Biochemist: A lone tryptophan sits on a helix at this site on the Acinetobacter TIR domain-containing protein. Our binder is an antibody Fv.

The target sequence is MKIFISYTLRDKTLTSQDFNKIIEQLKGHNIFIHFFNSDIDSHKKIREKILESDILLLVKTELTFQSKWVLDELTIANKAKIPIFFTTIEDIRNH

The starting design is VH: QVQLVQSGAEVKKPGASVKVSCKAFGYMAQRLLIHWVRQAPGQGLEWVGWIKLLRDKTNYAQKFQGRVTMTRDTSISTAYMELSRLRSDDTAVYYCARRFPKESELPIWGQGTMVTVSS VL: DIQMTQSPSSVSASVGDRVTIACRASESTDDYANWYQQRPGKAPQLLIYAGDDLESGVPSRFSGSGSGTDFTLTINSLQPEDFATYYCQQYDEDSLTFGGGTKLEIK

Backbone model:
């Protein structure tokens, strides 16, 4: 599956190790995390990545729903009928 | 917490070069983009370019192509901006500022480095 | 590259006044506007990101609005510490662009 990872760094809680755990836990899927793909520098190109994805996985942190970029990503996925799933820092770190 | 600390003020003659440093501390100090922005006395903010600290990838504003070089030392979380063939109109405060990937704002700024170019 | 046109270039106002600063992009992008306050001799400080979200510690008298090409910063009930220069900014592709600035002076 193609999985788009939605997240924010605004609350300064997610670490590189957290992203590495997500990749390992989802091994066997095609994972897009902008943190590792910063050469894709336009919001238009990020939207295209969502639209070609099978699911969007949201990593919830304290300020997730105060990030307009995250809210825009969720809106894009919802309009395109792309399923949205949630996980938390605690779930990632305890697995 | 998160902060950027820049090297001290510089006085240069026309034709010389200047190299300004910007050391990052705190959350993800080694993995984010460092932007360079300058401000001539009494003038607005002017973007110079950015460098990715983890990868030696840069992007320079067209105005500075051929005169600016941005480098980094990831072991000490430090970015550098070198401007060559200095002119009097390069006199400005040079700021480094930090952007998280995917986000468009600059939440963290260095204190600025005054570069004076005078004959 | 886009251009950001900011107006007015300066404004004179009194404590308690309401001030609105405008910023126009030369073409529409997928980005919102970010707003910075700069006091004399200091680095710029982020006030508002993503068009209308307040940075931590910024008073609620500051607000942002707009989309597409037209963006505004509003300061309700000016305080003495609000007399500064204000900049809008966008990121488009690989580049940052700042507005020309608006100097807010005491009347």
């Amino acid at each position: 599956m193609k999985i788009f990872i939605s997240y924010t760094l605004r609350d300064k809680t997610l670490t590189s190790q957290d992203f590495n755990k997500i990749i390992e836990q989802l091994k066997g899927h095609n994972i897009f995390i902008h943190f590792f793909n910063s050469d894709i520098d336009s919001h238009k190109k990020i939207r295209e990545k969502i639209l070609e994805s099978d699911i969007l996985l949201l990593v919830k942190t304290e300020l997730t729903f105060q990030s307009k970029w995250v809210l825009d990503e969720l809106t894009i996925a919802n309009k395109a009928k792309i399923p949205i799933f949630f996980t938390t820092i605690e779930d990632i770190r305890n697995h | 917490q998160v902060q950027l600390v820049q090297s001290g003020a510089e006085v240069k003659k026309p034709g010389a070069s200047v190299k300004v440093s910007c050391k990052a501390f705190g959350y993800m100090a080694q993995r984010l983009l460092i932007h360079w922005v300058r401000q001539a006395p009494g003038q607005g903010l002017e973007w110079v370019g950015w460098i990715k600290l983890l990868r030696d990838k840069t992007n320079y504003a067209q105005k500075f192509q051929g005169r600016v070089t941005m480098t980094r030392d990831t072991s000490i979380s430090t970015a550098y901006m070198e401007l060559s063939r200095l002119r009097s109109d390069d006199t400005a405060v040079y700021y480094c500022a930090r952007r998280f990937p995917k986000e468009s704002e600059l939440p963290i700024w260095g204190q600025g480095t005054m570069v004076t170019v005078s004959s | 590259d886009i251009q950001m046109t900011q107006s007015p270039s300066s404004v004179s106002a009194s404590v308690g006044d309401r001030v609105t600063i405008a910023c126009r992009a030369s073409e529409s992008t997928d980005d919102y506007a970010n707003w910075y306050q700069q006091r004399p001799g200091k680095a710029p400080q982020l006030l508002i990101y993503a068009g209308d979200d307040l940075e931590s510690g910024v008073p609620s008298r500051f607000s942002g609005s707009g989309s597409g090409t037209d963006f505004t910063l509003t300061i309700n009930s000016l305080q003495p510490e609000d007399f500064a220069t204000y900049y809008c900014q966008q990121y488009d592709e690989d580049s940052l662009t700042f507005g020309g600035g608006t100097k807010l002076e005491i009347k």

Structural biologist: The structures and binding effects, however plausible, are computed rather than measured. H: and L: mark the antibody's heavy and light chains, and unprefixed residues are the target's. Numbering runs sequentially along each chain.

Biochemist: What happens with H:Y27F and L:Y49F?

Structural biologist: H:Y27, in CDR-H1, rests against K12 and L14 and hydrogen-bonds to the L14 backbone, while framework L:Y49 lies against R10. The modelled interface deteriorates, so the start remains the running best. No reliable pose emerges to show which lost hydroxyl matters.

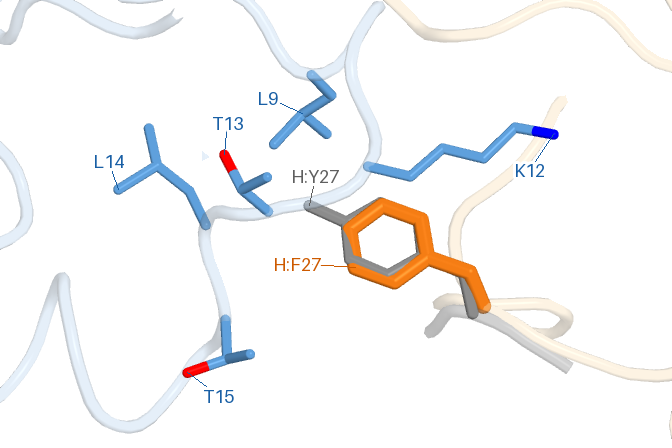
H:Y27F near K12 and L14, with the old side chain gray, the new one orange and target residues blue. These views use one predicted model apiece and draw its polar contacts as dashes; the description keeps to bonds found in a majority of the models.

Biochemist: And H:Y27N with H:P101L?

Structural biologist: The same tyrosine goes, along with a CDR-H3 proline that grazes H34 and S38. The predicted effect is negative. The placement is too uncertain to explain why.

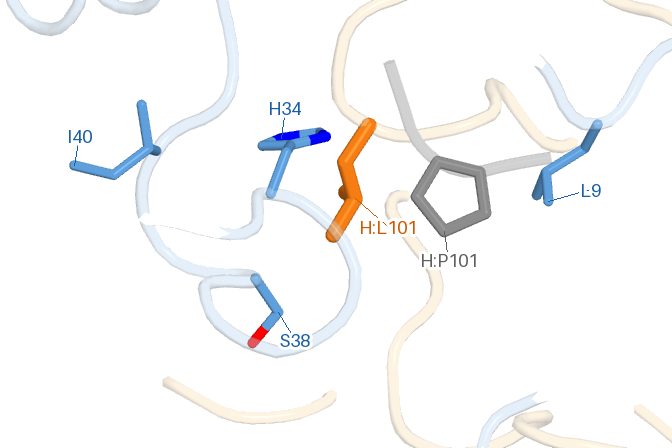
H:P101L near H34 and S38.

Biochemist: How about H:K57H with H:P101Q?

Structural biologist: Besides that proline, this replaces a CDR-H2 lysine salt-bridged to D39. The predicted effect is neutral, and neither swap stays. Glutamine meets H34 and F35 and bonds to the F35 backbone, perhaps offsetting the loss of the bridge and of the L:Y91 contact with D41.

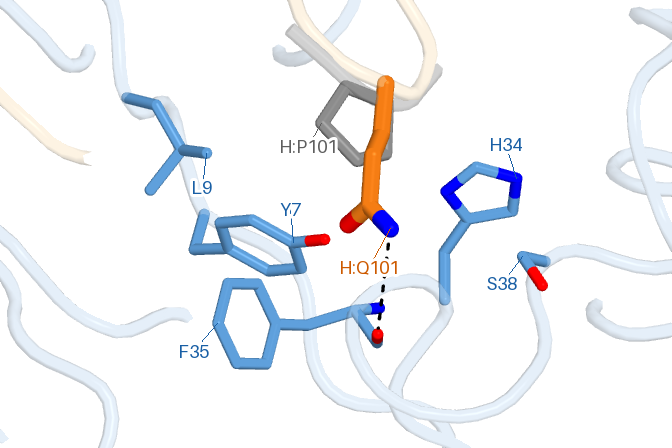
H:P101Q near H34 and F35.

Biochemist: What does H:K102P do alone?

Structural biologist: This CDR-H3 lysine pairs with E73, touches I46 and forms hydrogen bonds with Y7 and H34. The modelled interface holds level, so we keep the start. Proline settles against W69 while H:E103 gains hydrogen bonds to T8 and S67, apparently an even trade.

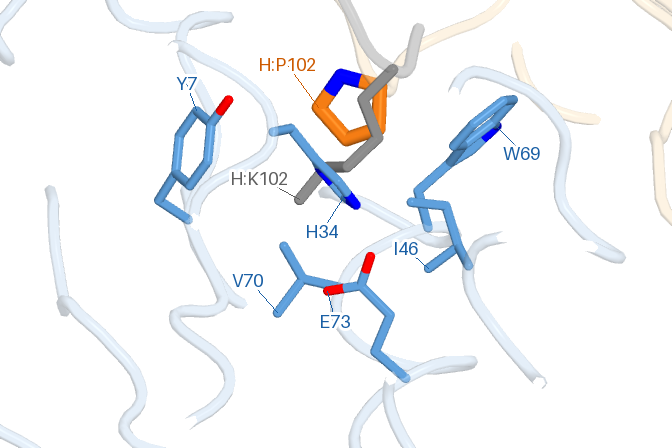
H:K102P near Y7, H34, W69 and E73.

Biochemist: And L:D53Y, in CDR-L2?

Structural biologist: The aspartate only skims Q66 and K68. The swap is predicted to stabilize the complex, giving a new running best. Tyrosine lies against both residues, probably because its ring can cover the hydrocarbon stretches of their side chains. L:Y49 also gains a bond to the Q66 backbone, though CDR-H2 loses some contact with S38 and D39.

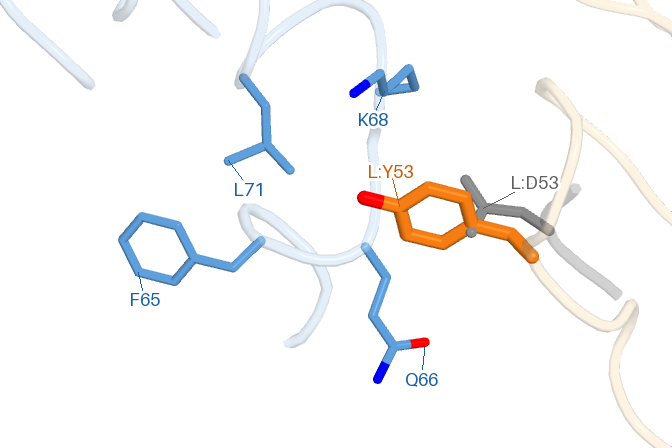
L:D53Y near Q66 and K68.

Biochemist: What if H:K102P comes with H:S104L?

Structural biologist: The lysine engages Y7, H34 and E73, whereas the nearby serine has no lasting partner. The modelled interface improves, and both swaps carry forward. Proline fits against Y7, H34 and W69, and leucine joins it on W69. H:E103 exchanges its R10 salt bridge for a bond to T8. Since proline alone is neutral on the starting design, leucine's nonpolar cover for the tryptophan may make the difference.

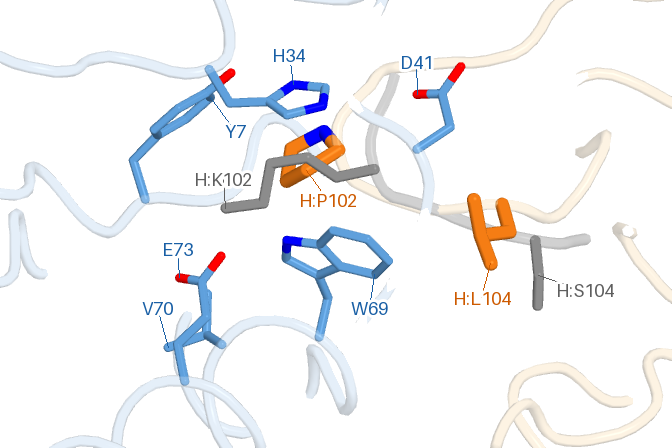
H:K102P and H:S104L near Y7, H34 and W69.

Biochemist: How does H:L104S with L:E93N fare?

Structural biologist: The leucine sits on W69, and the CDR-L3 glutamate brushes D41. This candidate is predicted to destabilize the complex. Serine lets go of W69 and asparagine only grazes S42. Uncovering the tryptophan may outweigh the restored bridge from H:E103 to R10, but neither swap is isolated.

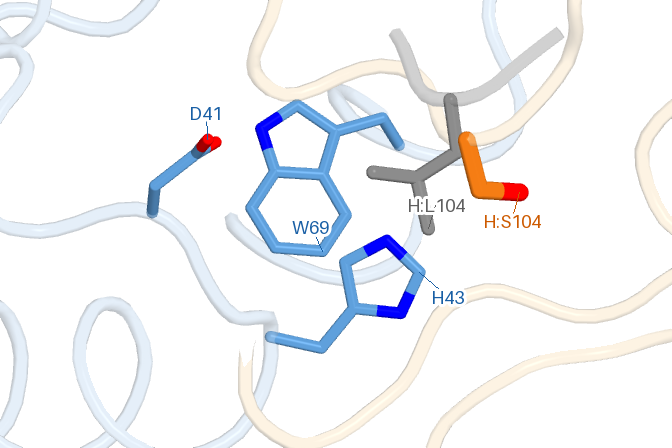
H:L104S near D41, H43 and W69.

Biochemist: What about H:Y27S with H:P101K?

Structural biologist: The tyrosine holds K12 and L14, and the proline now leans on S38. The predicted effect is strongly negative. Without a trustworthy pose, I cannot separate the missing ring from the added charge.

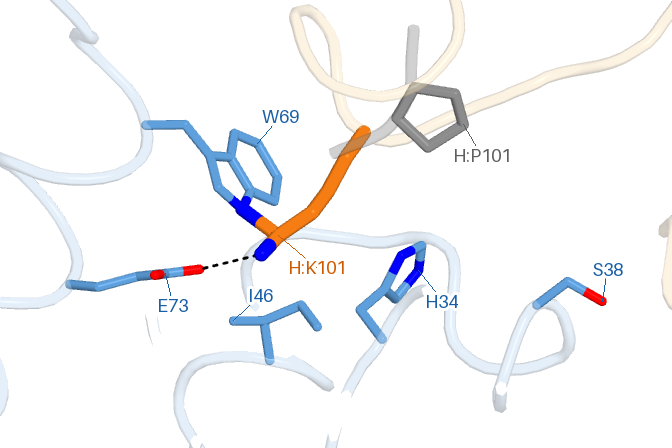
H:P101K near H34 and S38.

Biochemist: And H:Y27Q with L:D31H?

Structural biologist: The tyrosine bonds to the L14 backbone, and the CDR-L1 aspartate to H43. Here the modelled interface deteriorates sharply. Glutamine scarcely reaches K12 and T15, while histidine touches H43 without the bond. Losing those hydrogen bonds and the aromatic packing is a likely cause.

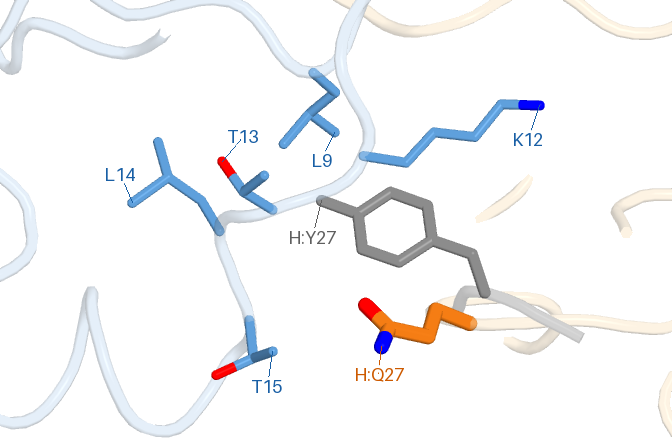
H:Y27Q near K12, L14 and T15.

Biochemist: What comes of H:Y27L with L:Y53F?

Structural biologist: The heavy-chain tyrosine lies on K12 and L14, the light-chain one on Q66 and K68. The pair is predicted to destabilize the complex greatly. Leucine meets K12 and T15 but loses L14, and L:Y91 leaves D41. Phenylalanine keeps its partners and adds L71, so suspicion falls mainly on H:Y27L.

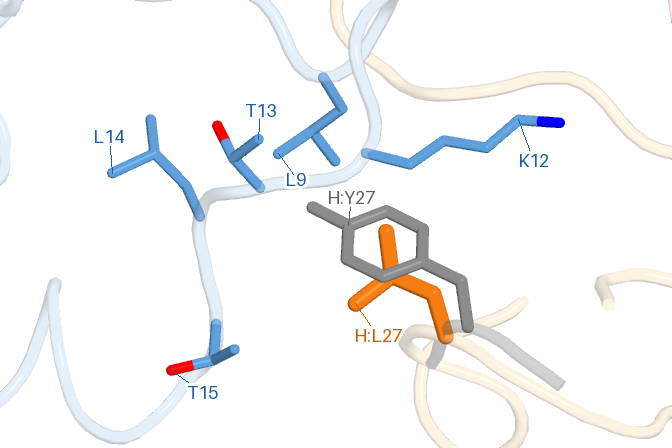
H:Y27L near K12, L14 and T15.

Biochemist: And H:R55T with H:L104S?

Structural biologist: The CDR-H2 arginine has only glancing contact with F36 and D39, while the leucine covers W69. The predicted effect is negative. Threonine finds no steady partner and serine hardly reaches W69. Lost tryptophan packing again seems plausible, even though H:E103 regains R10.

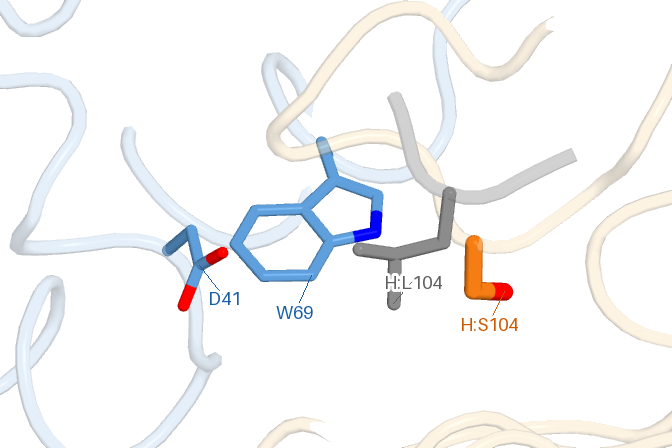
H:L104S near D41 and W69.

Biochemist: What about H:W50H with L:E93D?

Structural biologist: The CDR-H2 tryptophan has no persistent target contact, and the glutamate just brushes D41. The modelled interface improves, making this candidate the running best. Histidine grazes D41, aspartate stays clear, and H:L53 gains contact with S38 as H:K52 loses its bond to that backbone. These small shifts do not explain the gain.

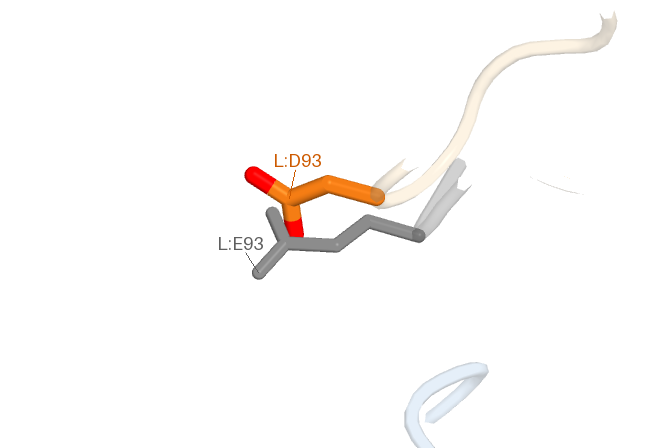
L:E93D, with no target residue close enough to draw.

Biochemist: How does H:Y27F do with L:D31T?

Structural biologist: The tyrosine now spans K12, T13 and L14, still bonded to the backbone, and the aspartate skims H43. Predicted stability is about the same, so the running best stands. Phenylalanine lies against L9, K12 and L14, threonine skims H43, and L:D30 gains bonds to H43 and K44. The ring may matter more than its hydroxyl, although those new bonds could mask a cost.

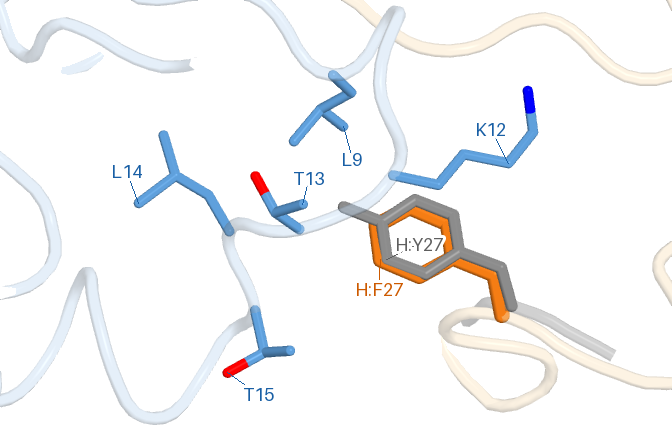
H:Y27F near L9, K12 and L14.

Biochemist: And L:D92E with L:L96Y?

Structural biologist: Neither original CDR-L3 residue steadily touches the target. The predicted effect is positive, and both swaps join the running best. The replacements make no steady contact either, but H:K52 regains the S38 backbone and L:Y32 bonds to D72, while H:L53 loses its packing on S38. An indirect effect on loop positioning is possible.

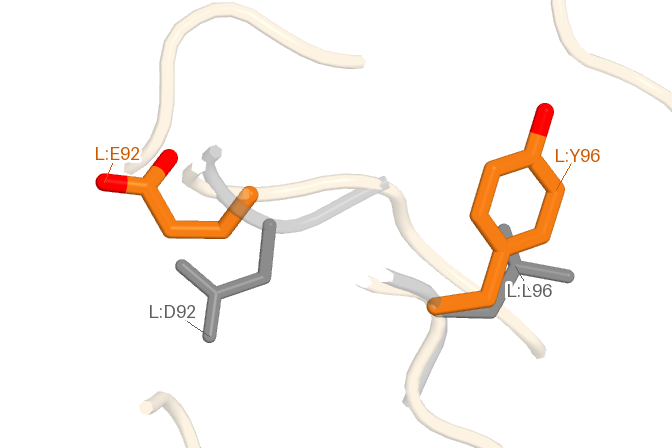
L:D92E and L:L96Y, with no target residue close enough to draw.

Biochemist: What follows from H:F100Y with L:Y49V?

Structural biologist: The CDR-H3 phenylalanine contacts L9 and K12, and the tyrosine lies along R10 and bonds to the Q66 backbone. The modelled interface deteriorates severely. H:Y100 keeps only L9, while valine loses Q66 and most contact with R10. Valine is probably too short, though the added hydroxyl on H:Y100 may also fit poorly.

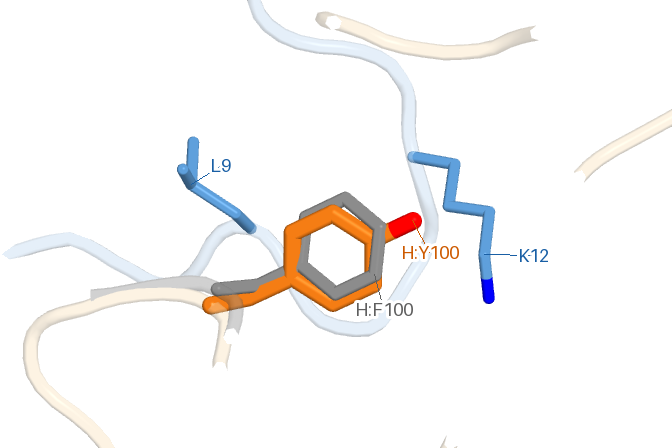
H:F100Y near L9 and K12.

Biochemist: And H:L53F with H:L104S?

Structural biologist: H:L53, in CDR-H2, touches F35 and bonds through its backbone to S38, while H:L104 meets D41 and W69. Together the swaps are predicted to destabilize the complex. Phenylalanine disengages and serine merely grazes W69, so lost packing at either spot could be responsible.

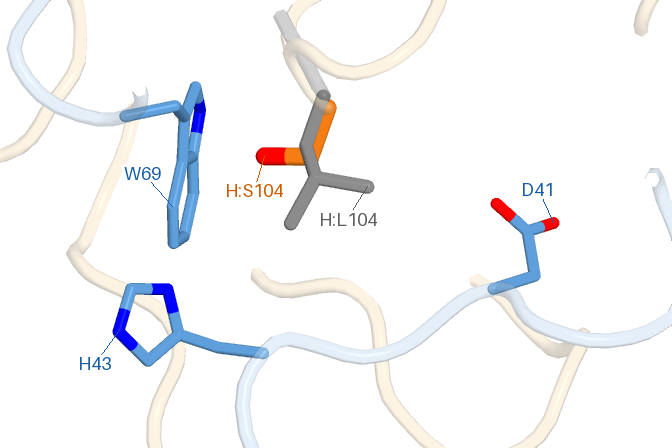
H:L104S near D41, H43 and W69.

Biochemist: What does H:K52S do?

Structural biologist: This CDR-H2 lysine rests on S38 and D39, bonds to the S38 backbone and forms a salt bridge with D41. The predicted effect is negative. Serine offers only a hydrogen bond to S38, suggesting that this acidic loop prefers a long, positively charged partner.

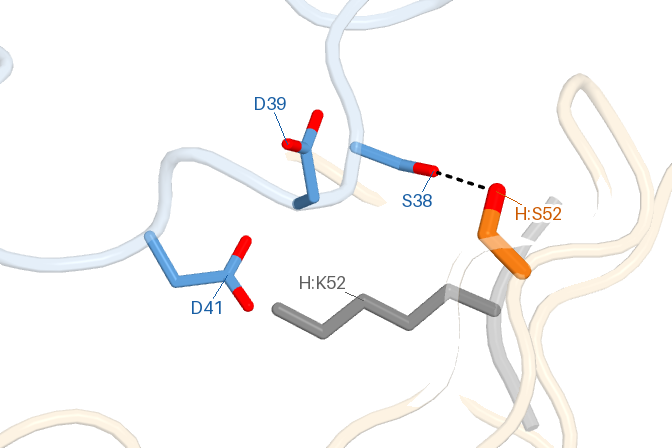
H:K52S near S38, D39 and D41.

Biochemist: Which candidate is best overall?

Structural biologist: The one carrying H:W50H, H:K102P, H:S104L, L:D53Y, L:D92E, L:E93D and L:L96Y. Its interface is confidently modelled and predicted to be far better than the start's.

Its sequence is VH: QVQLVQSGAEVKKPGASVKVSCKAFGYMAQRLLIHWVRQAPGQGLEWVGHIKLLRDKTNYAQKFQGRVTMTRDTSISTAYMELSRLRSDDTAVYYCARRFPPELELPIWGQGTMVTVSS VL: DIQMTQSPSSVSASVGDRVTIACRASESTDDYANWYQQRPGKAPQLLIYAGDYLESGVPSRFSGSGSGTDFTLTINSLQPEDFATYYCQQYEDDSYTFGGGTKLEIK

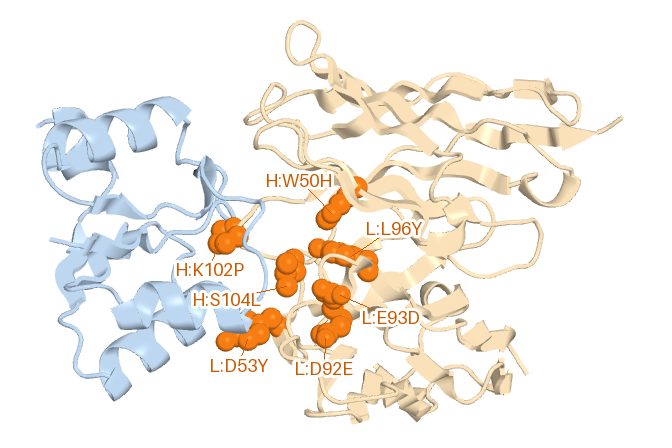
The whole final complex, with the target pale blue, the binder pale orange and side chains that differ from the start as orange spheres.

Biochemist: So what does this target want from a binder?

Structural biologist: The predictions favor nonpolar cover for W69 from H:P102 and H:L104, and an aromatic ring against Q66 and K68, where L:Y53 is the only gain traced to a single swap. They also favor rings at H:Y27 beside K12 and L14, at H:F100 beside L9, and at L:Y49 along R10. The acidic loop around D39 and D41 appears to need the reach and charge of H:K52, with H:L53 next door on F35.

They argue against shortening H:K52 to serine. Nonaromatic replacements for H:Y27, serine in place of H:L104, and H:F100Y with L:Y49V also look best avoided, though that evidence comes entirely from paired swaps.